Design review of a nanobody against Cellulophaga arsenate reductase

This site on Cellulophaga arsenate reductase mixes nonpolar side chains with charged and polar ones across strands, loops and helices. A binder has to cover the greasy surface without stranding its polar neighbors away from water or a hydrogen-bond partner. Nothing here has been assayed: all structures and effects on binding are computed predictions.

Target sequence: MGVISTNKNKITLFYNSENSIGKQCYGYVQASDKEVLGIDISKTNITGTQWAELAEKLEIPVKQLIDTEHPDFVELYGDKAIDMEAHDWIKILDKNPKLVQFPVLVFGENYYQLTSGADFKKYLEANSAGIEKK

Starting nanobody sequence: QVQLVESGGGMVQPGGSLRLSCAASGFTLSDYVTSWVRRAPGKGPEWVSSILWHINIALYADSVKGRFTISRDNAKNTLYLQMNSLKPEDTALYYCAKGNTIKLDEYDDWGQGTQVTVSS

Predicted complex (target, then binder):
């Protein structure tokens, strides 16, 4: 039986090369034995609708993609966030993709938001986790 | 034998639309990052849009965001670029390309290109 190397061996990482979590996660992904496609969102546009699709796959509300404590967010939107609906958050992402603080990892059919190094290690290749959790 | 054959170019007035096609053979589109790149007269190559391997996430250059839509038909192994609200600055030779990246200088294979001319 042949081994078919498909999406199980492929990692796509959406990250911001201008923030520390983004840089750290990209380094770890690059060090893995997987085929890596790194998408630096500070240099490549992803539409607000596409961010909404990513949020749906992540099973989080769109606003959880956004760093609402970012100075640019506070300056532009401040107290208006109280009254925002889903479509407003999508428009914010469409105009300000760099407000996405945490990387989004796509590994096979699974989608993860990486908020810490521990999350990152947990989702990277199962072979590093030959130790079963208790 | 990897081949990429673009078609659908032509002459169109500003504000018009065109749909480009890229028929691929010798590889499966969804296993790769596949892209549209254009070269305007007197300029170097400019990345336009990419669609990622097994996922339907599309990426766009700022200059075309909101006007162009990349898509693929896996059953026909064909990549598309729907171009709306065309401007004179969109005049270029449009190529499709295959790789494992969105970096212009790292593509494995290219098509011959199809000419798009936008003029009044």
């Amino acid at each position: 039986m042949g081994v078919i190397s498909t999406n199980k061996n492929k990692i796509t990482l959406f990250y911001n090369s201008e923030n520390s979590i983004g840089k750290q996660c990209y380094g770890y992904v690059q060090a893995s034995d997987k085929e890596v496609l790194g998408i630096d969102i500070s240099k490549t546009n992803i539409t607000g609708t596409q961010w909404a699709e990513l949020a749906e796959k992540l099973e989080i509300p769109v606003k959880q993609l956004i760093d609402t404590e970012h100075p640019d967010f506070v300056e532009l939107y401040g107290d208006k966030a109280i009254d925002m609906e889903a479509h407003d958050w999508i428009k914010i992402l469409d105009k300000n993709p760099k407000l996405v603080q945490f990387p989004v990892l796509v590994f096979g059919e699974n989608y993860y938001q990486l908020t810490s190094g521990a999350d990152f290690k947990k989702y990277l290749e199962a072979n590093s986790a030959g130790i079963e959790k208790k | 034998q990897v081949q990429l054959v673009e078609s659908g170019g032509g002459m169109v007035q500003p504000g018009g639309s065109l749909r480009l096609s890229c028929a691929a053979s010798g590889f499966t589109l969804s296993d790769y990052v596949t892209s549209w790149v254009r070269r305007a007269p007197g300029k170097g190559p400019e990345w336009v849009s990419s669609i990622l391997w097994h996922i339907n996430i599309a990426l766009y250059a700022d200059s075309v965001k909101g006007r162009f839509t990349i898509s693929r038909d896996n059953a026909k192994n064909t990549l598309y670029l729907q171009m709306n609200s065309l401007k004179p600055e969109d005049t270029a030779l449009y190529y499709c390309a295959k790789g494992n990246t969105i970096k212009l200088d790292e593509y494995d294979d290219w098509g011959q290109g199809t000419q798009v001319t936008v003029s009044s």

The starting binder, which is the first working design, engages mainly through its CDR2 loop. Its Leu52, Trp53, Ile55, Ile57 and Leu59 cover a patch that includes target Phe14, Leu37, Ile39 and Ile46. Every swap is made in the binder.

The first design is W53M+L59S. Trp53 lies against target Lys10, Glu35 and Leu37 and hydrogen-bonds to Thr12, while Leu59 rests on target Ile39, Thr44 and Ile46. In this binder, the pair is predicted to reduce binding sharply. No reliable bound arrangement emerges. Lost nonpolar coverage is a plausible cause, though either swap could be responsible.

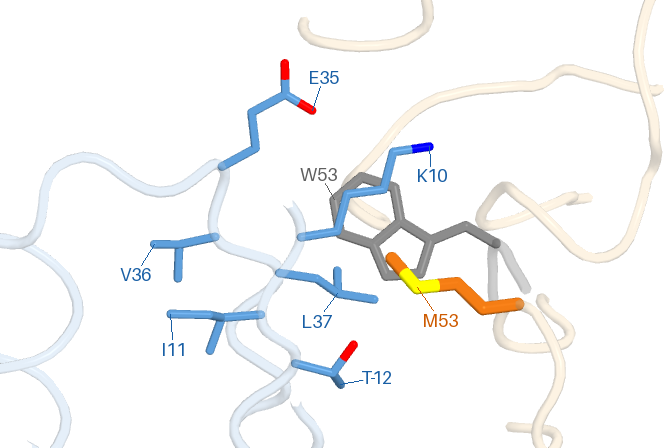
W53M near target Lys10, Thr12, Glu35 and Leu37, with the old side chain gray, the new one orange and the target's residues blue. In every panel, a dashed line is a polar contact in that particular model; the discussion ignores those that don't recur across predictions.

A58H+L59Y changes Leu59 along with Ala58, whose backbone hydrogen-bonds to target Gln50. In this variant, the modelled bond with the target is far weaker than in the working design. Its placement is uncertain, but two added rings may crowd this stretch.

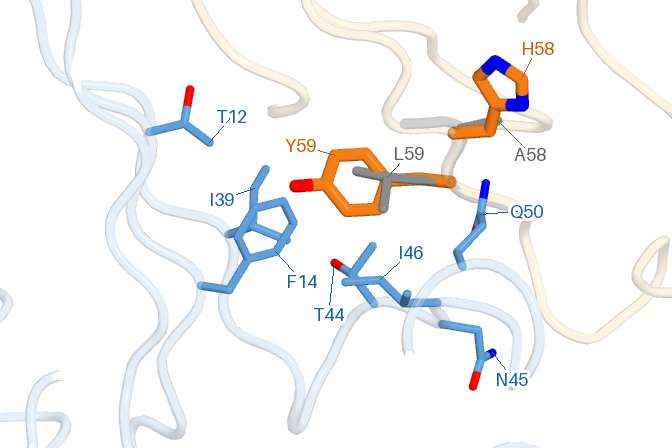
L59Y and A58H laid onto the earlier design's pose, near target Ile39, Ile46 and Gln50.

A58V+I102D+D105Q alters Ala58 and two CDR3 residues: Ile102, which grazes target Leu37, Ile39 and Thr44, and Asp105, which has no lasting contact. In this model, the swaps appear to leave the binder worse at binding the target. The new contacts are unresolved, though a carboxylate beside nonpolar side chains could be costly.

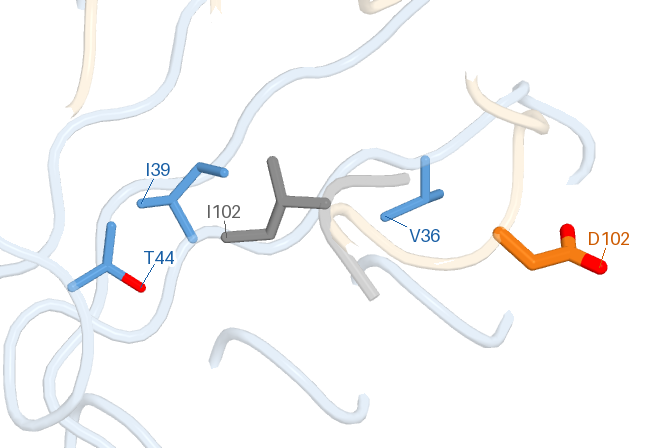
I102D laid onto the earlier design's pose, near target Val36, Ile39 and Thr44.

N100W+T101W+I102W replaces three CDR3 residues that each brush target Leu37. Swapping in these tryptophans is expected to leave a much weaker binder. The model cannot place it with confidence, perhaps because so much bulk distorts the loop or obstructs its approach.

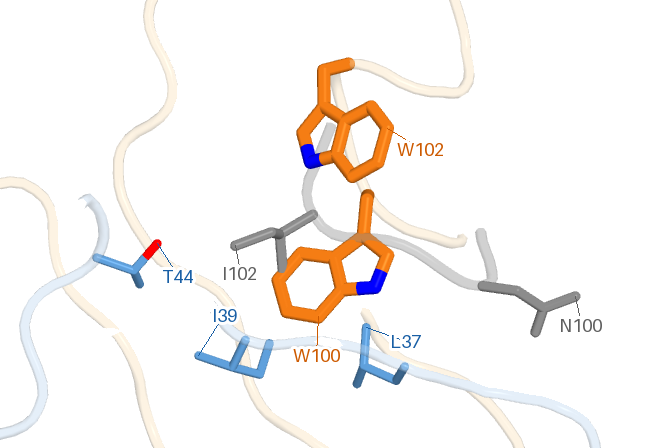
I102W and N100W laid onto the earlier design's pose, near target Leu37, Ile39 and Thr44.

D31N+L59S+T101F revisits Leu59 and Thr101 and changes CDR1 Asp31, whose backbone hydrogen-bonds to target Lys10. As far as predicted binding goes, the combination is highly detrimental. There is no dependable pose. Both designs containing Ser59 fare badly, suggesting, without isolating the effect, that a small polar group covers target Ile39 and Ile46 poorly.

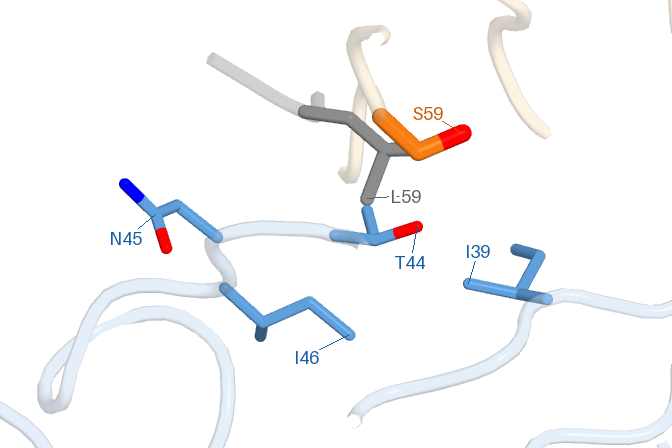
L59S beside target Ile39, Thr44, Asn45 and Ile46.

W53P+A58P puts prolines where the binder hydrogen-bonds to target Thr12 and Gln50. In this binder, the pair greatly reduces computed binding. No clear complex results. Proline restricts the backbone and lacks an amide hydrogen, so it may disturb the shape of CDR2.

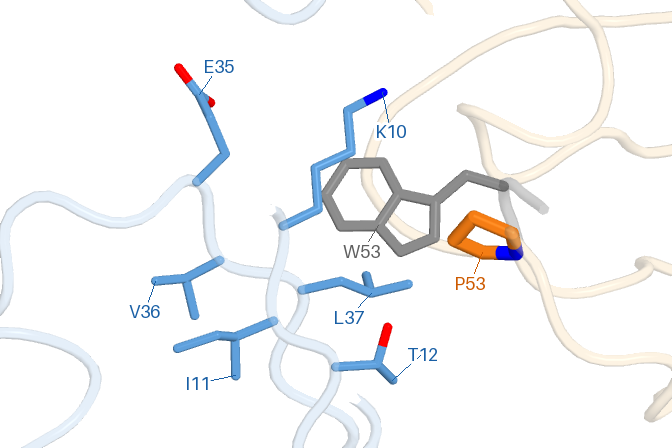
W53P beside target Lys10, Thr12, Glu35 and Leu37.

W53R+I55L changes Trp53 together with Ile55, which sits against target Val106. In this variant, the predicted bond with the target is weaker than in the working design. Its contacts cannot be assigned. Arginine might pair with target Glu35 but could also be repelled by Lys10, and leucine's different branching may matter too.

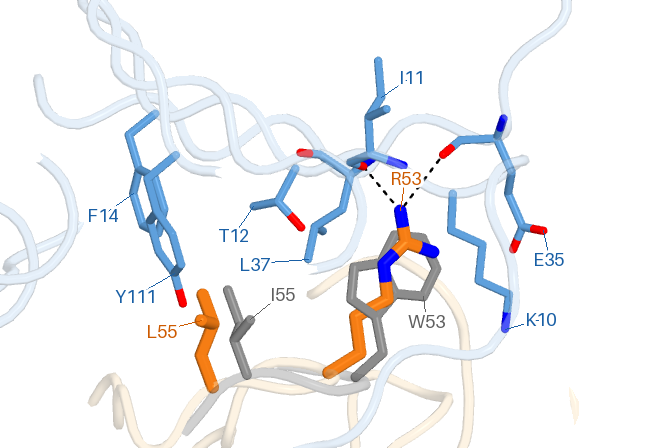
W53R and I55L near target Lys10, Phe14, Glu35 and Tyr111.

T101P+I102T+D105F reworks CDR3, where Thr101 and Ile102 only skim the target around Leu37 and Asp105 has no steady partner. In this model, the swaps appear to leave the binder far better at binding the target, and this becomes the working design.

Pro101 now meets target Glu35, Thr102 lies against target Glu35 and Val36, and Phe105 lightly touches target Thr44. Elsewhere, binder Trp47, Ile57 and Leu104 gain packing on target Thr44, Ile46 and Ile39, respectively. The hydrogen bonds from binder Asp31 and Trp53 disappear, as does binder Leu52's contact with target Leu37. Proline may stiffen CDR3 in a useful shape, with broader packing outweighing those losses, but no single swap can take the credit.

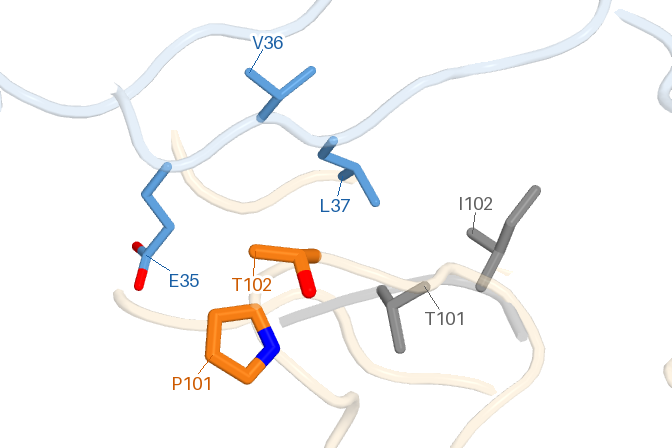
I102T and T101P near target Glu35, Val36 and Leu37, with the old binder laid onto the new pose.

H54S+I57L changes His54, now against target Ile4, and Ile57, which nestles among target Phe14, Ile46 and Leu54. Swapping in this pair is predicted to leave a much weaker binder. It has no trustworthy pose. Leucine is about as greasy as isoleucine, so side-chain shape at 57 or the missing ring at 54 may be responsible.

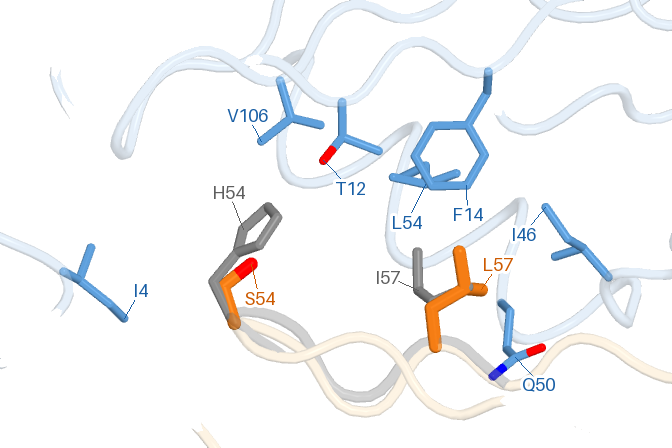
I57L and H54S laid onto the earlier design's pose, near target Ile4, Phe14, Ile46 and Leu54.

W53K+I57S+L104Y replaces Ile57 along with Trp53 and Leu104, which contact target Leu37 and Ile39, respectively. For modelled binding, the set is strongly detrimental. The binder's position is unclear, but all three swaps put polar groups at nonpolar contacts, which probably makes burial less favorable.

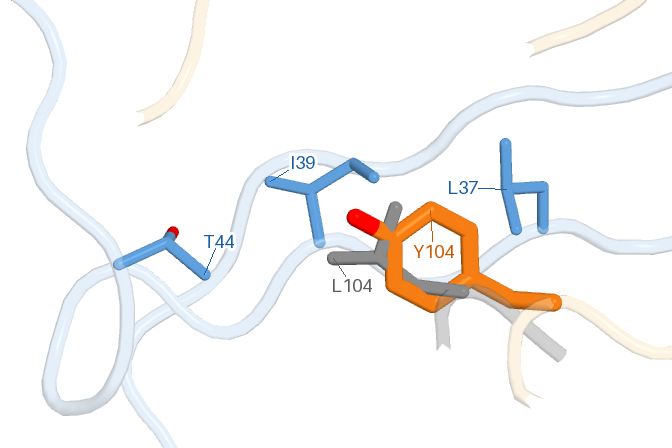
L104Y laid onto the earlier design's pose, near target Leu37, Ile39 and Thr44.

D31M+A58Y+F105N alters glancing contacts: Asp31 with target Val3, Ala58 with target Asn45, Ile46 and Gln50, and Phe105 with target Thr44. In this binder, the swaps are expected to reduce binding severely. No convincing pose is available to explain this, although every design replacing Ala58 has lost ground, consistent with limited room there.

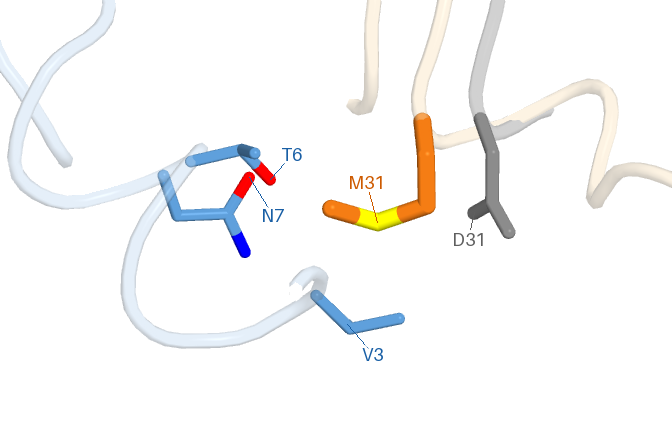
D31M beside target Val3, Thr6 and Asn7.

H54L+L59R exchanges His54, on target Ile4, and Leu59, on target Ile39 and Ile46. In this variant, the computed bond with the target is far weaker than in the working design. The geometry is unresolved. A charge between two isoleucines is a likely liability, and losing histidine may add to it.

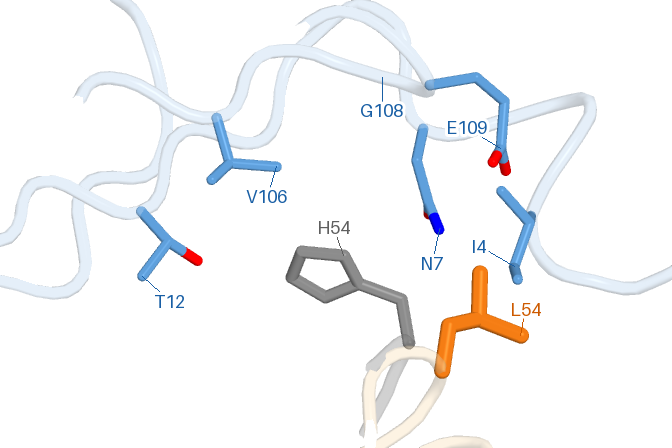
H54L laid onto the earlier design's pose, near target Ile4, Asn7, Thr12 and Val106.

I55Y+P101R+F105H changes Ile55, now on target Phe14, Pro101, on target Glu35, and Phe105, just reaching target Thr44. In this model, the swaps appear to leave the binder much worse at binding the target. No firm contacts can be read, so crowding at 55 and a looser CDR3 are only possible explanations.

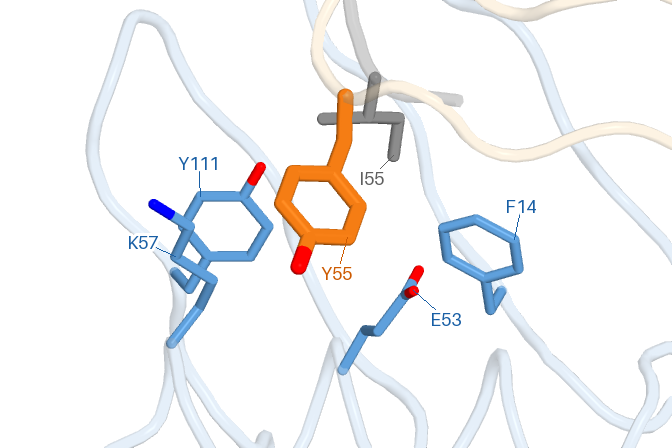
I55Y beside target Phe14, Glu53, Lys57 and Tyr111.

I55V+L59V shortens the side chains lying on target Phe14 and on target Ile39 and Ile46. Swapping in the valines is predicted to leave a weaker binder. Val55 only grazes target Tyr111, Val59 meets target Thr44 and Ile46 but misses Ile39, and binder Ile57 loses target Ile46. Nonpolar character alone seems insufficient without the reach.

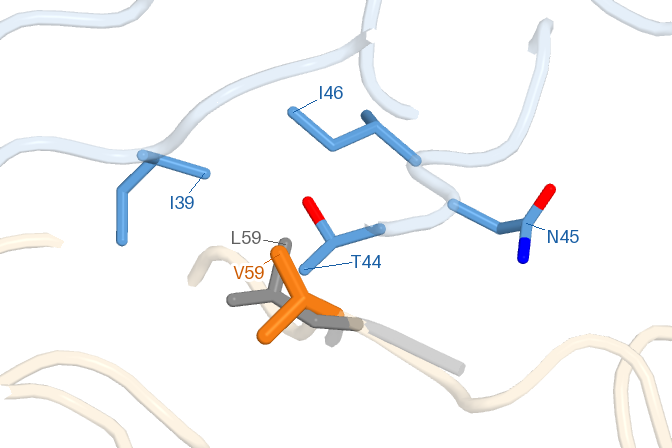
L59V beside target Ile39, Thr44, Asn45 and Ile46.

L29V+W53G changes CDR1 Leu29, which has no persistent target contact, and Trp53, which rests on target Leu37. As far as predicted binding goes, the pair is beneficial, and it is carried into the working design. Neither new residue steadily touches the target, so their contacts do not explain the gain. Glycine may let CDR2 settle differently, since neighboring His54 hydrogen-bonds to target Thr12 in this design, but Val29 could also contribute indirectly.

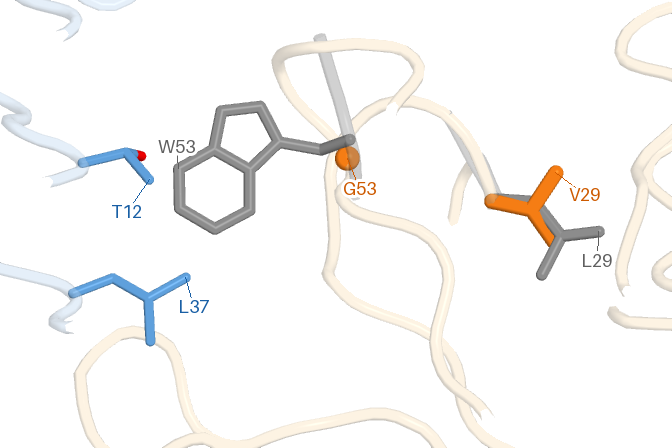
W53G and L29V, with target Thr12 and Leu37.

G53W+N100S+Y107F restores the tryptophan and alters CDR3, at positions that all lack steady target contacts. In this binder, the swaps greatly reduce modelled binding. Yet Trp53 lies against target Lys10 and hydrogen-bonds to Thr12, and binder Pro101 regains target Glu35, while Ser100 and Phe107 stay unengaged. These contacts do not account for the loss, which could reflect strain in either loop.

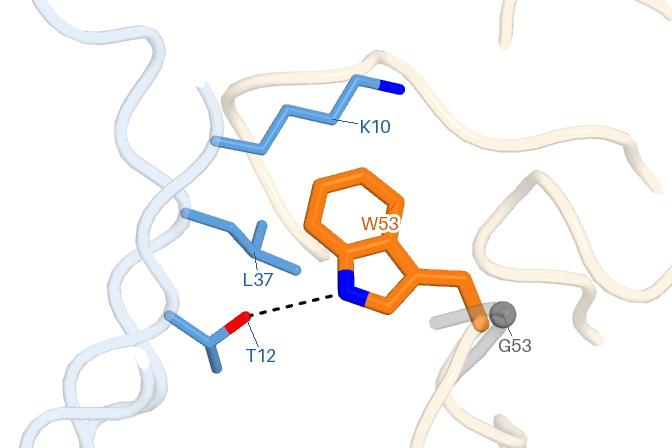
G53W beside target Lys10, Thr12 and Leu37.

The best design overall carries L29V+W53G+T101P+I102T+D105F and is predicted to bind far better than the start.

Final sequence: QVQLVESGGGMVQPGGSLRLSCAASGFTVSDYVTSWVRRAPGKGPEWVSSILGHINIALYADSVKGRFTISRDNAKNTLYLQMNSLKPEDTALYYCAKGNPTKLFEYDDWGQGTQVTVSS

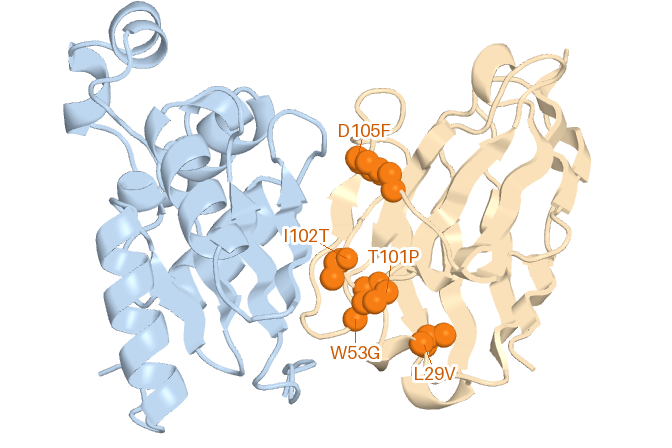
The whole final complex, with the target pale blue, the binder pale orange and side chains that differ from the start as orange spheres.

The predictions favor a nonpolar CDR2 core with enough reach: binder Leu52, Ile55 and Ile57 around target Phe14, and binder Leu59 across target Ile39 and Ile46. CDR3 extends this surface, with a compact Thr102 against target Glu35 and Val36 and an aliphatic Leu104 on target Ile39. The binder's aromatic Phe105 and framework Trp47 both cover target Thr44.

Polar groups hold the modelled rim. Binder His54 hydrogen-bonds to target Thr12, the binder's Tyr60 backbone and Asp62 to target Asn45, and binder Lys65 to the backbone of target Asp94. Binder Gly53 and Pro101 may help through loop shape, though neither is tested alone.

On the evidence of combined swaps, the predictions argue against shortened, polar or charged replacements in the binder's nonpolar core, anything bulkier than alanine at 58, losing histidine at 54, and a run of tryptophans in CDR3. They favor side chains that fit the patch over added bulk or contacts for their own sake.